# Swap by swap: a minibinder for a DsrE family protein

The target is a DsrE family protein.

Target sequence: MTEKYAIVSLTDPSDHPRIYHTFLYLYDLKENGVDAELFLDGASAKIIDELEKNPNDIIIPLYDKAVRDGLIKQACGFCANAFKVKDKILETKIQMTAEDGHIELVSSLKMGIEL

Starting binder: LYIIIIDNKYMTIYDADKDETLAVIDSKGNVYYADDNDGRVRVVRDKDGRLVVRIIDKNGKVISLPLPN

Predicted complex (target, then binder):
Amino acid sequence: MTEKYAIVSLTDPSDHPRIYHTFLYLYDLKENGVDAELFLDGASAKIIDELEKNPNDIIIPLYDKAVRDGLIKQACGFCANAFKVKDKILETKIQMTAEDGHIELVSSLKMGIEL
Amino acid sequence: LYIIIIDNKYMTIYDADKDETLAVIDSKGNVYYADDNDGRVRVVRDKDGRLVVRIIDKNGKVISLPLPN
């Protein structure tokens, strides 16, 4: 049985090295047989805008692969709306919480998906 | 379930099953908070001298997350 890890990123994506390492950690965990998923909370909801401003960023291949692989589990809908990136995220496979909801990470993962 | 929370200043390793914060670690490897548990999270140096967050999960699996230089 594979242990499950969650990475919750709150990092402002203008910090490119820290965002880059967050994606490296996601794939390092997966390569070590750990079931790891990434959650984009707070300022990290803006990652799609940051990558648009920096189209040659080395983060982009990792981000695109993580989206394709379904490893970005959820983005904060409240944060996405506040940062005005909601419509862009809706064009991707990334799921969002409702605008009045927060990331439900602990409740969903800790207790299982009871609902 | 381990939750790794990464913001601009800190990496926080949280055990959601026990509601315990195992470590709060800055980008330089300084530990600002850690419950004195069974050594499940430590900052160590690898063979190349790089700072690494070592995590031992509940199954005894060792995960190493290198900190940025």
């Amino acid at each position: 049985m594979t242990e499950k890890y969650a990475i919750v990123s709150l990092t402002d994506p203008s910090d490119h090295p820290r965002i880059y390492h967050t994606f490296l950690y996601l794939y390092d965990l997966k390569e070590n047989g750990v079931d790891a998923e990434l959650f984009l909370d707070g300022a990290s909801a803006k990652i799609i805008d940051e990558l648009e401003k920096n189209p040659n960023d080395i983060i982009i291949p990792l981000y695109d692969k993580a989206v394709r692989d379904g490893l970005i589990k959820q983005a904060c809908g409240f944060c996405a709306n506040a940062f005005k990136v909601k419509d862009k995220i809706l064009e991707t496979k990334i799921q969002m919480t409702a605008e009045d909801g927060h990331i439900e990470l602990v409740s969903s993962l800790k207790m299982g998906i009871e609902l | 379930l381990y939750i790794i929370i990464i913001d601009n200043k800190y990496m926080t390793i949280y055990d959601a099953d026990k509601d315990e914060t195992l470590a709060v670690i800055d980008s330089k490897g300084n530990v600002y908070y850690a419950d004195d548990n069974d050594g499940r999270v430590r900052v160590v140096r690898d063979k190349d001298g790089r700072l690494v967050v070592r995590i031992i999960d509940k199954n005894g699996k060792v995960i190493s997350l290198p900190l940025p230089n």

Every structure and outcome here reflects a prediction of the interface, and none comes from a lab measurement.

## P68H

The first candidate replaces proline with histidine in the binder's C-terminal loop, and the modelled interaction gets stronger. Pro68 rests against only the target's His21. His68 keeps that contact, reaches Leu24 and Tyr25 on the same helix, and hydrogen-bonds to Asp28, while its backbone bonds to Tyr25. A ring that can both pack and hydrogen-bond seems to suit this partly polar surface. P68H is carried forward.

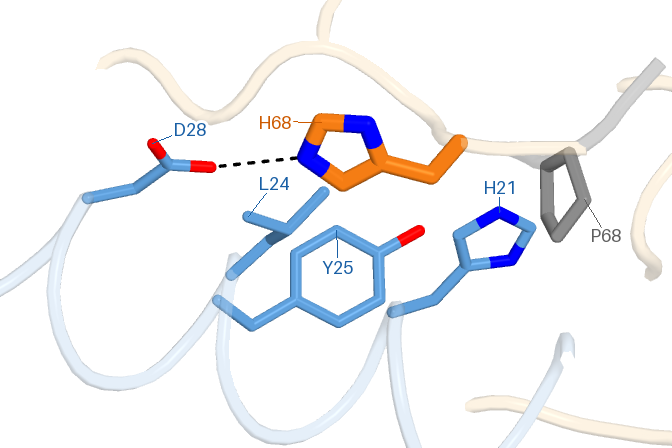
P68H, with the old side chain in gray, the new in orange, and target residues His21, Leu24, Tyr25 and Asp28 in blue. Each close-up shows one of several predicted models, with close polar atoms joined by dashes; the text goes by what most predictions agree on, which may be fewer bonds.

## Y2F

Removing the hydroxyl from Tyr2, in the binder's first strand, is computed to be favorable. Both rings lie against target Tyr5, with the backbone paired to Ala6. Phe2 adds contact with the target's Glu3 and a backbone hydrogen bond to Lys4. The strand may settle into longer pairing, though the contacts don't show why losing the hydroxyl would cause that. Y2F joins the running best.

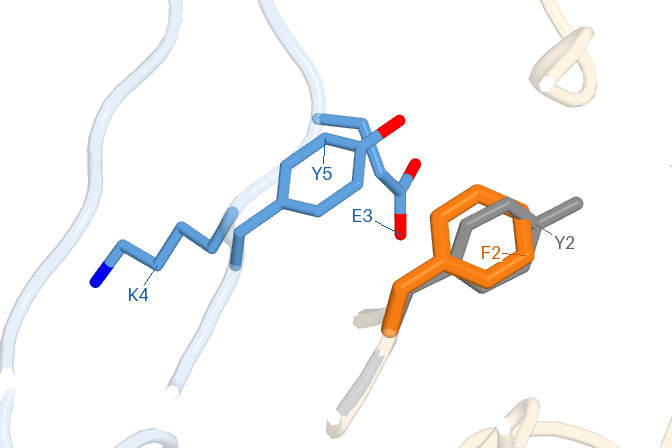
Y2F beside target Glu3, Lys4 and Tyr5.

## S64N

In the binder's last strand, S64N leaves the modelled interaction about the same. Ser64 makes a backbone hydrogen bond to target Asn32, whereas Asn64 only grazes that residue, suggesting the bond is dispensable. Serine stays.

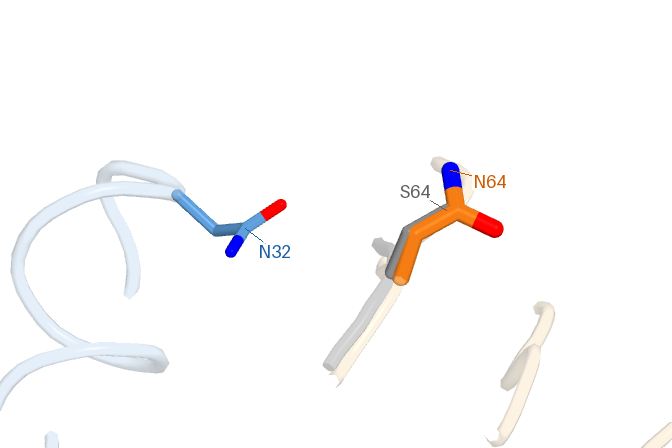
S64N next to target Asn32.

## I6S

The modelled interaction weakens with I6S, in the binder's first strand. Ile6 nestles among the target's Ile7, Arg18, Thr22 and Tyr25, where a strand meets a helix. Serine keeps the backbone pairing with target Val8 and Leu10 but gives up that packing, probably because it is too small and polar to fill the space. The swap is dropped.

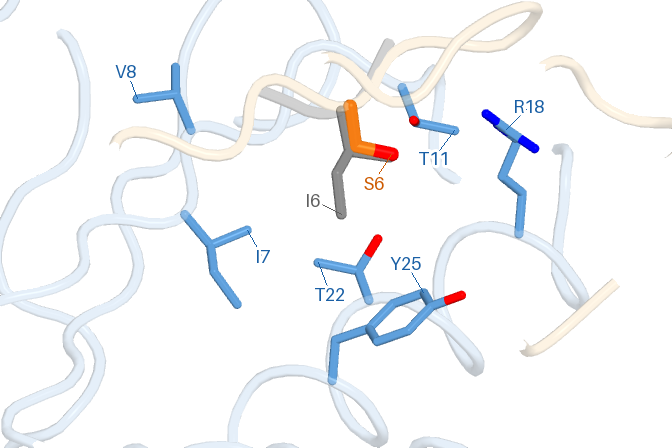
I6S among target Ile7, Arg18, Thr22 and Tyr25.

## I5F

One position earlier, I5F makes little predicted difference. Ile5 only brushes the target's Val8 and Leu10. The larger phenylalanine settles against Val8, as does binder Ile3, but this extra hydrophobic contact brings no clear benefit. The running best keeps Ile5.

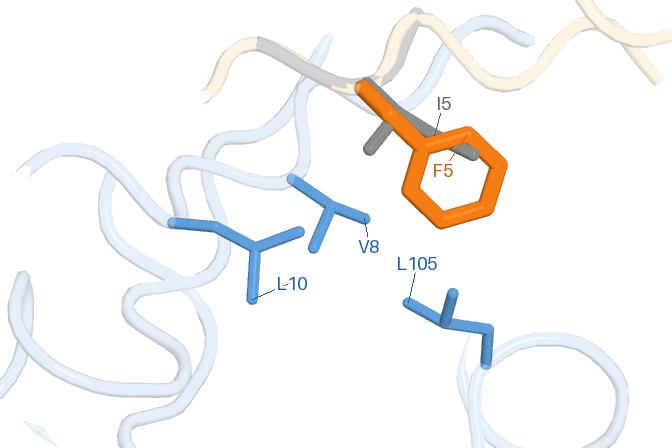
I5F near target Val8, Leu10 and Leu105.

## I6T

Threonine at binder position 6 is computed to be unfavorable. It branches like isoleucine and forms a hydrogen bond to target Thr22, yet loses the packing against Ile7, Arg18, Thr22 and Tyr25. Together with the serine result, this suggests that the site needs hydrophobic bulk more than a polar partner. Ile6 remains.

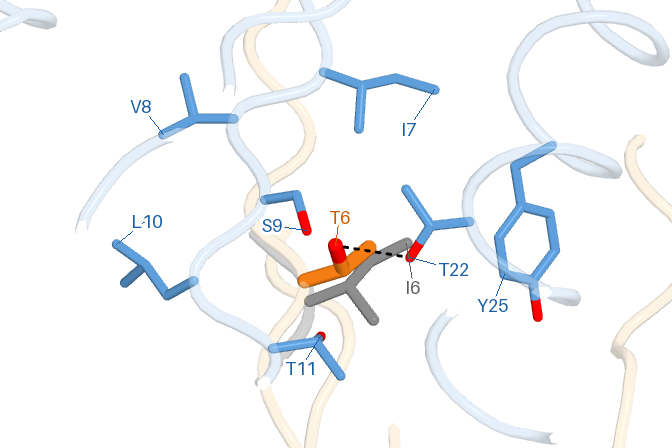
I6T with target Ile7, Val8, Leu10, Thr22 and Tyr25.

## F2I

The prediction holds steady when the binder's Phe2 becomes isoleucine. Ile2 still lies against target Tyr5 and pairs with the Lys4 and Ala6 backbone. It loses touch with target Glu3, which binder Lys58 picks up. An aromatic ring appears optional here, but with nothing gained, Phe2 stays.

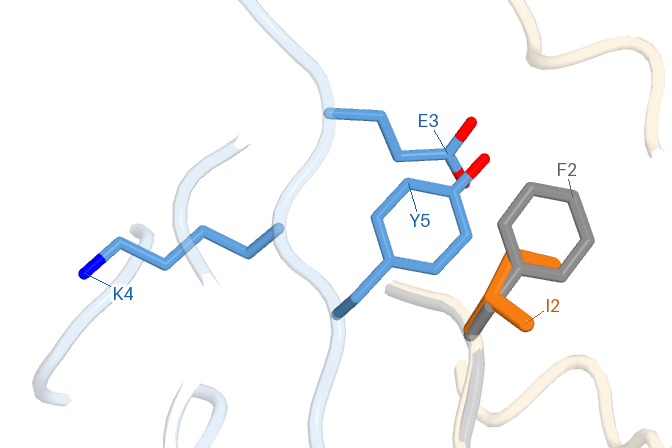
F2I alongside target Glu3, Lys4 and Tyr5.

## N69T

At the binder's very end, N69T is computed to be neutral. Asparagine and threonine both merely skim target His21, so there is little interaction to gain or lose. The running best is unchanged.

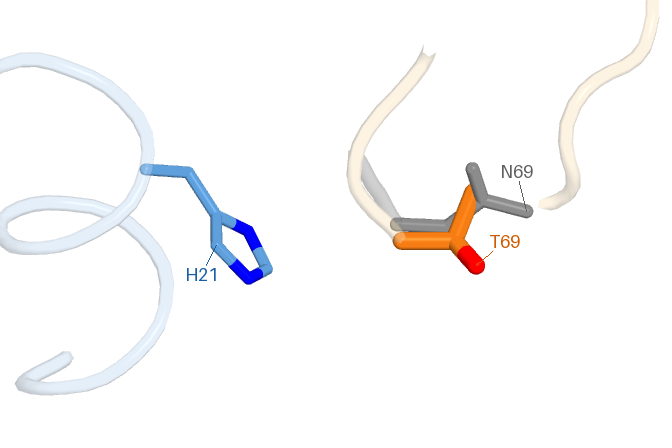
N69T near target His21.

## N8V

Putting valine in the loop after the binder's first strand makes the modelled interaction weaker. Asn8 sits against target Thr11 and hydrogen-bonds to the Asp12 backbone. Val8 trades these for a backbone bond to target Arg18, and binder Ile6 and Asp7 each lose a hydrogen bond to Thr11. A branched, nonpolar side chain may unsettle this polar loop. The candidate is set aside.

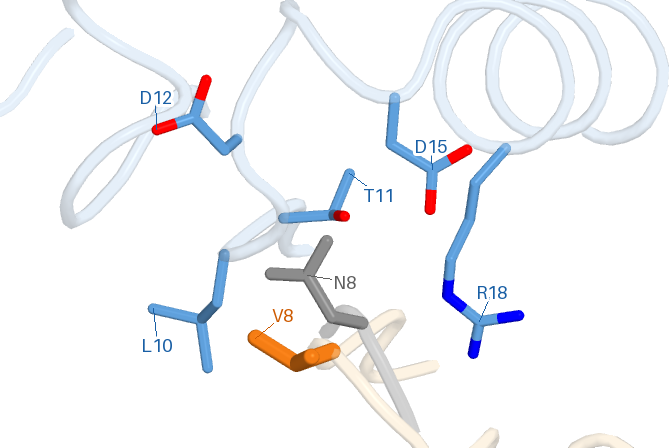
N8V facing target Thr11, Asp12 and Arg18.

## N8D

Aspartate at the same binder position leaves the prediction essentially level. It loses asparagine's packing against target Thr11 but preserves the hydrogen bond to the Asp12 backbone. Its similar shape and polarity may explain why the loop tolerates it despite the added charge. Asn8 is retained.

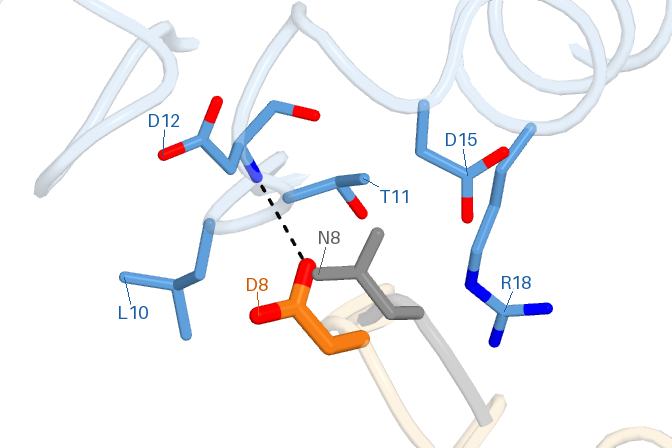
N8D with target Thr11, Asp12, Asp15 and Arg18.

## K61Y

With K61Y, in the binder's last strand, the modelled interaction grows stronger. Like lysine, tyrosine touches target Val34 and hydrogen-bonds to the Asn32 backbone, but it also reaches Thr2.

Its neighbors adjust too. Binder Asp57 exchanges a like-charge encounter with target Glu3 for a hydrogen bond to that residue's backbone, and binder Lys58 forms a salt bridge with Glu3. The gain plausibly comes from both the broad ring and the better arrangement of charges. K61Y enters the running best.

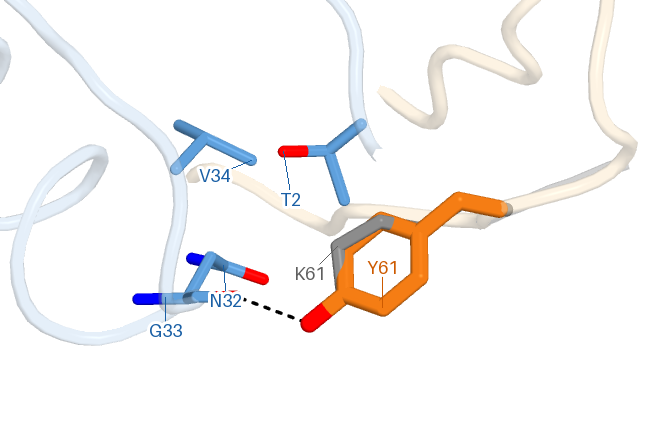
K61Y beside target Thr2, Asn32, Gly33 and Val34.

## M11D

M11D, in the binder's second strand, is computed to be strongly unfavorable. Met11 leans on target Tyr25. Aspartate still touches that residue, hydrogen-bonds to it and forms a salt bridge with target Arg18, which sounds attractive.

However, binder Ile6 loses its packing against Arg18, and the binder's Lys58 salt bridge and Tyr61 hydrogen bond disappear. Stripping water from a charge beside a hydrophobic patch may also cost more than the new bonds repay. Met11 stays.

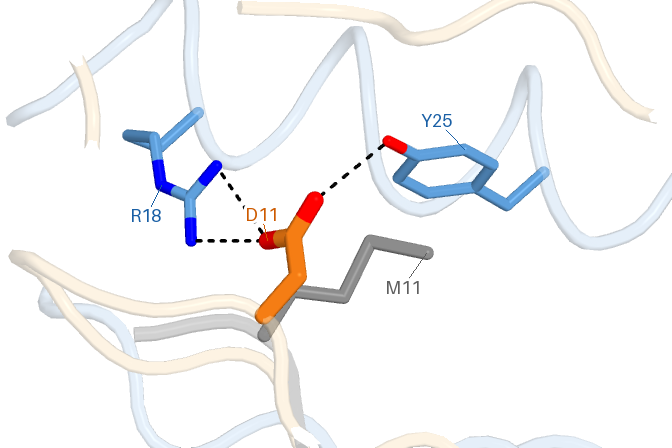
M11D next to target Arg18 and Tyr25.

## F2Y

Restoring tyrosine at binder position 2 has no clear predicted effect. Contact with target Glu3 goes, while the Tyr5 packing and the backbone bonds to Lys4 and Ala6 persist. Y2F helped earlier, but in this background tyrosine also makes the Lys4 bond, which may be why the difference fades. The running best keeps Phe2.

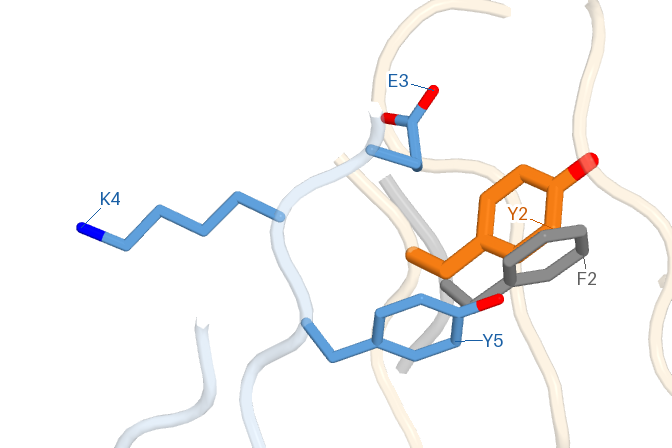
F2Y against target Glu3, Lys4 and Tyr5.

## N8S

The modelled interaction is much the same with serine at binder loop position 8. Ser8 only just reaches the target's Thr11 and Arg18 and lacks asparagine's bond to Asp12. Losing that bond is therefore unlikely to explain the valine result alone, and a preference for small polar residues fits better. Asn8 remains.

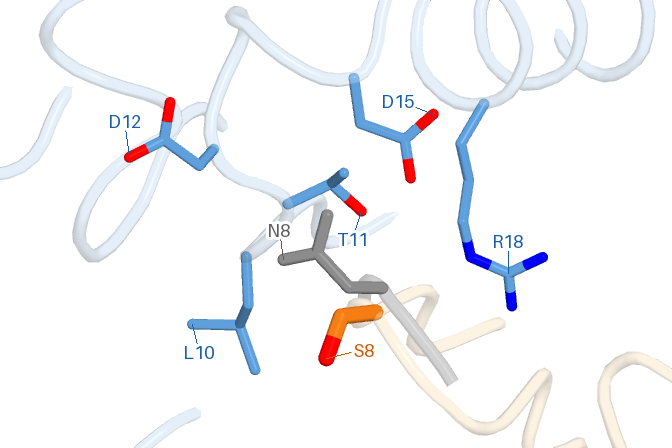
N8S near target Thr11, Asp12 and Arg18.

## M11K

Lysine at binder position 11 makes the modelled interaction far weaker. Methionine rests on target Tyr25, but this candidate cannot be placed reliably, so its contacts are unknown. Repulsion from target Arg18 is possible. Since both charges fare badly here, the simpler inference is that the site prefers a nonpolar side chain. The swap is discarded.

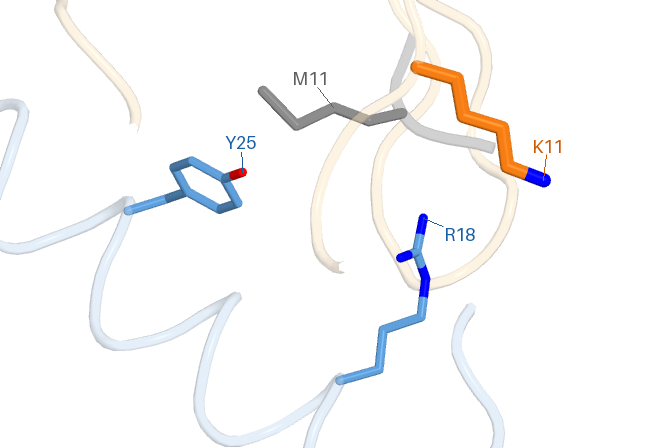
M11K laid onto the earlier design's pose, with target Arg18 and Tyr25.

## I4M

In the binder's first strand, I4M comes out about even in the prediction. Both residues pair through the backbone with target Ala6 and Val8. The longer methionine also reaches the target's Ile7, Tyr25 and Leu29, and the contacts don't explain why that brings no gain. Ile4 is kept.

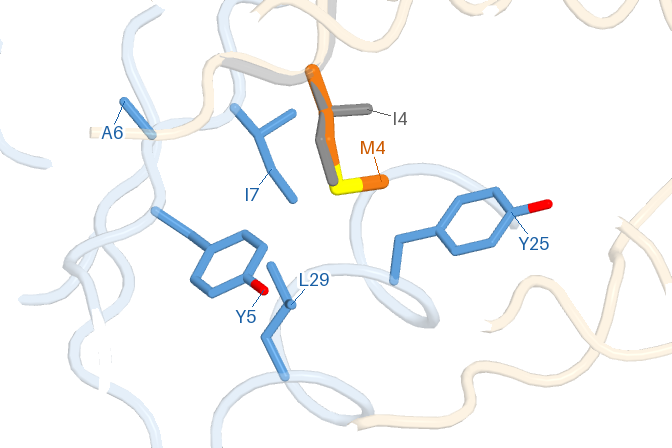
I4M among target Ala6, Ile7, Tyr25 and Leu29.

## P66R

Replacing Pro66 with arginine, in the binder's last strand, is computed to be unfavorable. Proline sits against target Asp28. Arginine makes a salt bridge with it, but binder His68 loses its own hydrogen bond to that aspartate. The new ion pair apparently fails to make up for the lost bond or for proline's rigidity. Pro66 stays.

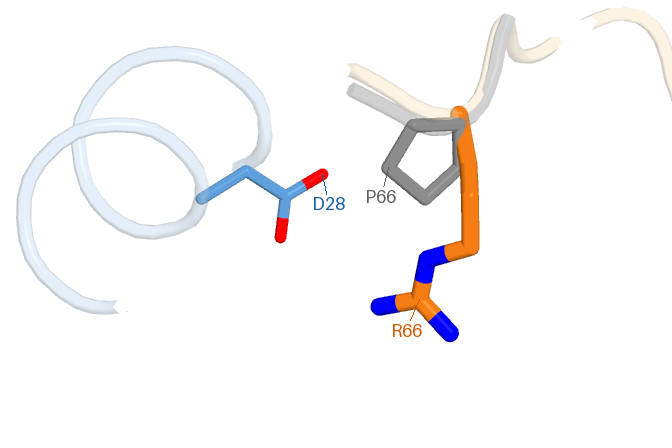
P66R beside target Asp28.

## P66A

The modelled interaction also gets weaker with alanine at binder position 66. Ala66 makes only glancing contact with the target's Tyr25 and Asp28, and binder His68 again loses its Asp28 bond. Since a small neutral residue and a long charged one share this effect, proline probably helps hold the tail in position. It is retained.

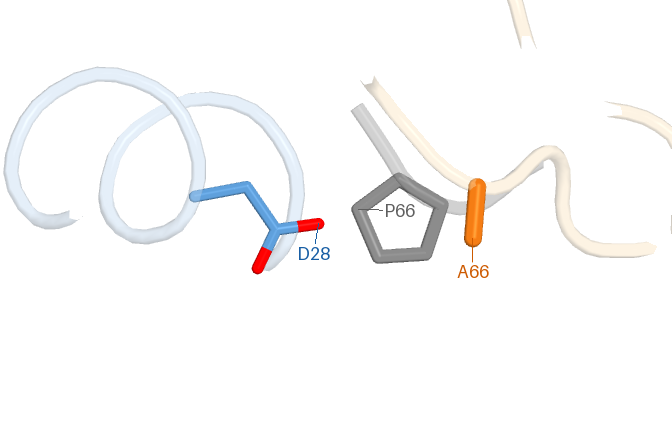
P66A near target Tyr25 and Asp28.

## D57T

D57T, in the binder's sixth strand, sharply weakens the modelled interaction. Asp57 hydrogen-bonds to the backbone of target Glu3, whereas threonine bonds to its side chain and touches Tyr5. Meanwhile, binder Leu1 loses its backbone bond to Glu3, and binder Phe2 loses both its Glu3 contact and its pairing with Lys4. Fraying at this end of the paired strands may outweigh the packing gained elsewhere. The swap is not kept.

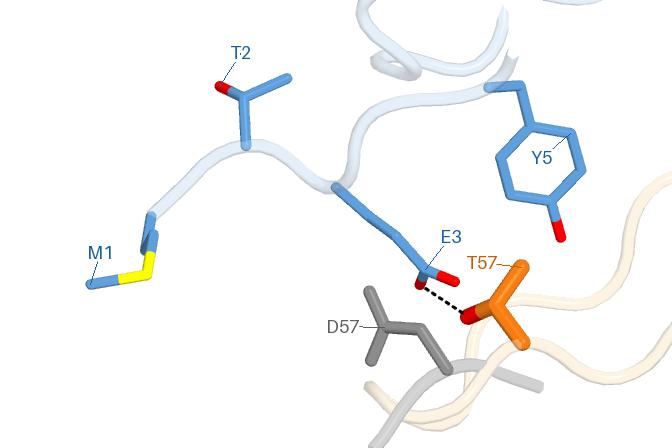
D57T with target Met1, Thr2, Glu3 and Tyr5.

## P68H, Y2F and K61Y together

The overall best design carries P68H, Y2F and K61Y. Its modelled interaction is far stronger than the starting binder's, and its interface is predicted with confidence.

Final binder: LFIIIIDNKYMTIYDADKDETLAVIDSKGNVYYADDNDGRVRVVRDKDGRLVVRIIDKNGYVISLPLHN

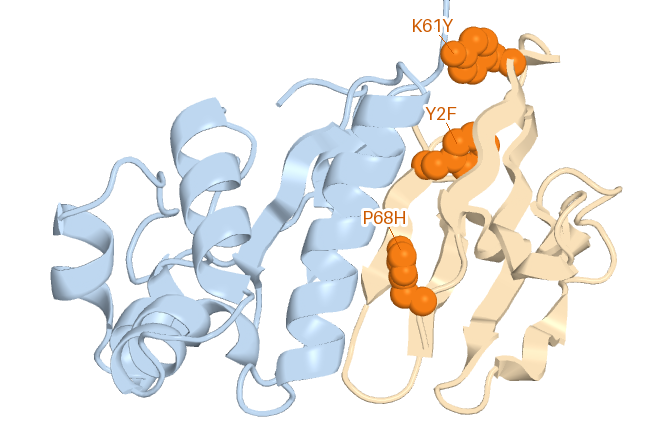
The final complex, with the target in pale blue, the binder in pale orange and the changed side chains as orange spheres.

## What this target wants from a binder

The predictions favor a binder strand whose positions 2, 4 and 6 pair with the target's backbone from Lys4 to Thr11. Position 2 accepts phenylalanine, isoleucine or, in the final background, tyrosine against target Tyr5. Binder positions 6 and 11 are more demanding and favor hydrophobic side chains, isoleucine and methionine, near target Tyr25. Small polar residues suit binder position 8.

On either side of this core, the predictions favor the binder's Asp57, Lys58 and Tyr61 around the target's N-terminus, and its rigid Pro66 and hydrogen-bonding His68 against the helix bearing Asp28. The swaps tried at binder positions 4, 5, 64 and 69 make little difference.

The changes to avoid, by these predictions, are small polar residues at binder position 6, valine at 8, a charge at 11, threonine at 57 and the loss of proline at 66. A new hydrogen bond or salt bridge is no assurance of a computed gain when existing packing or bonds are lost along the way.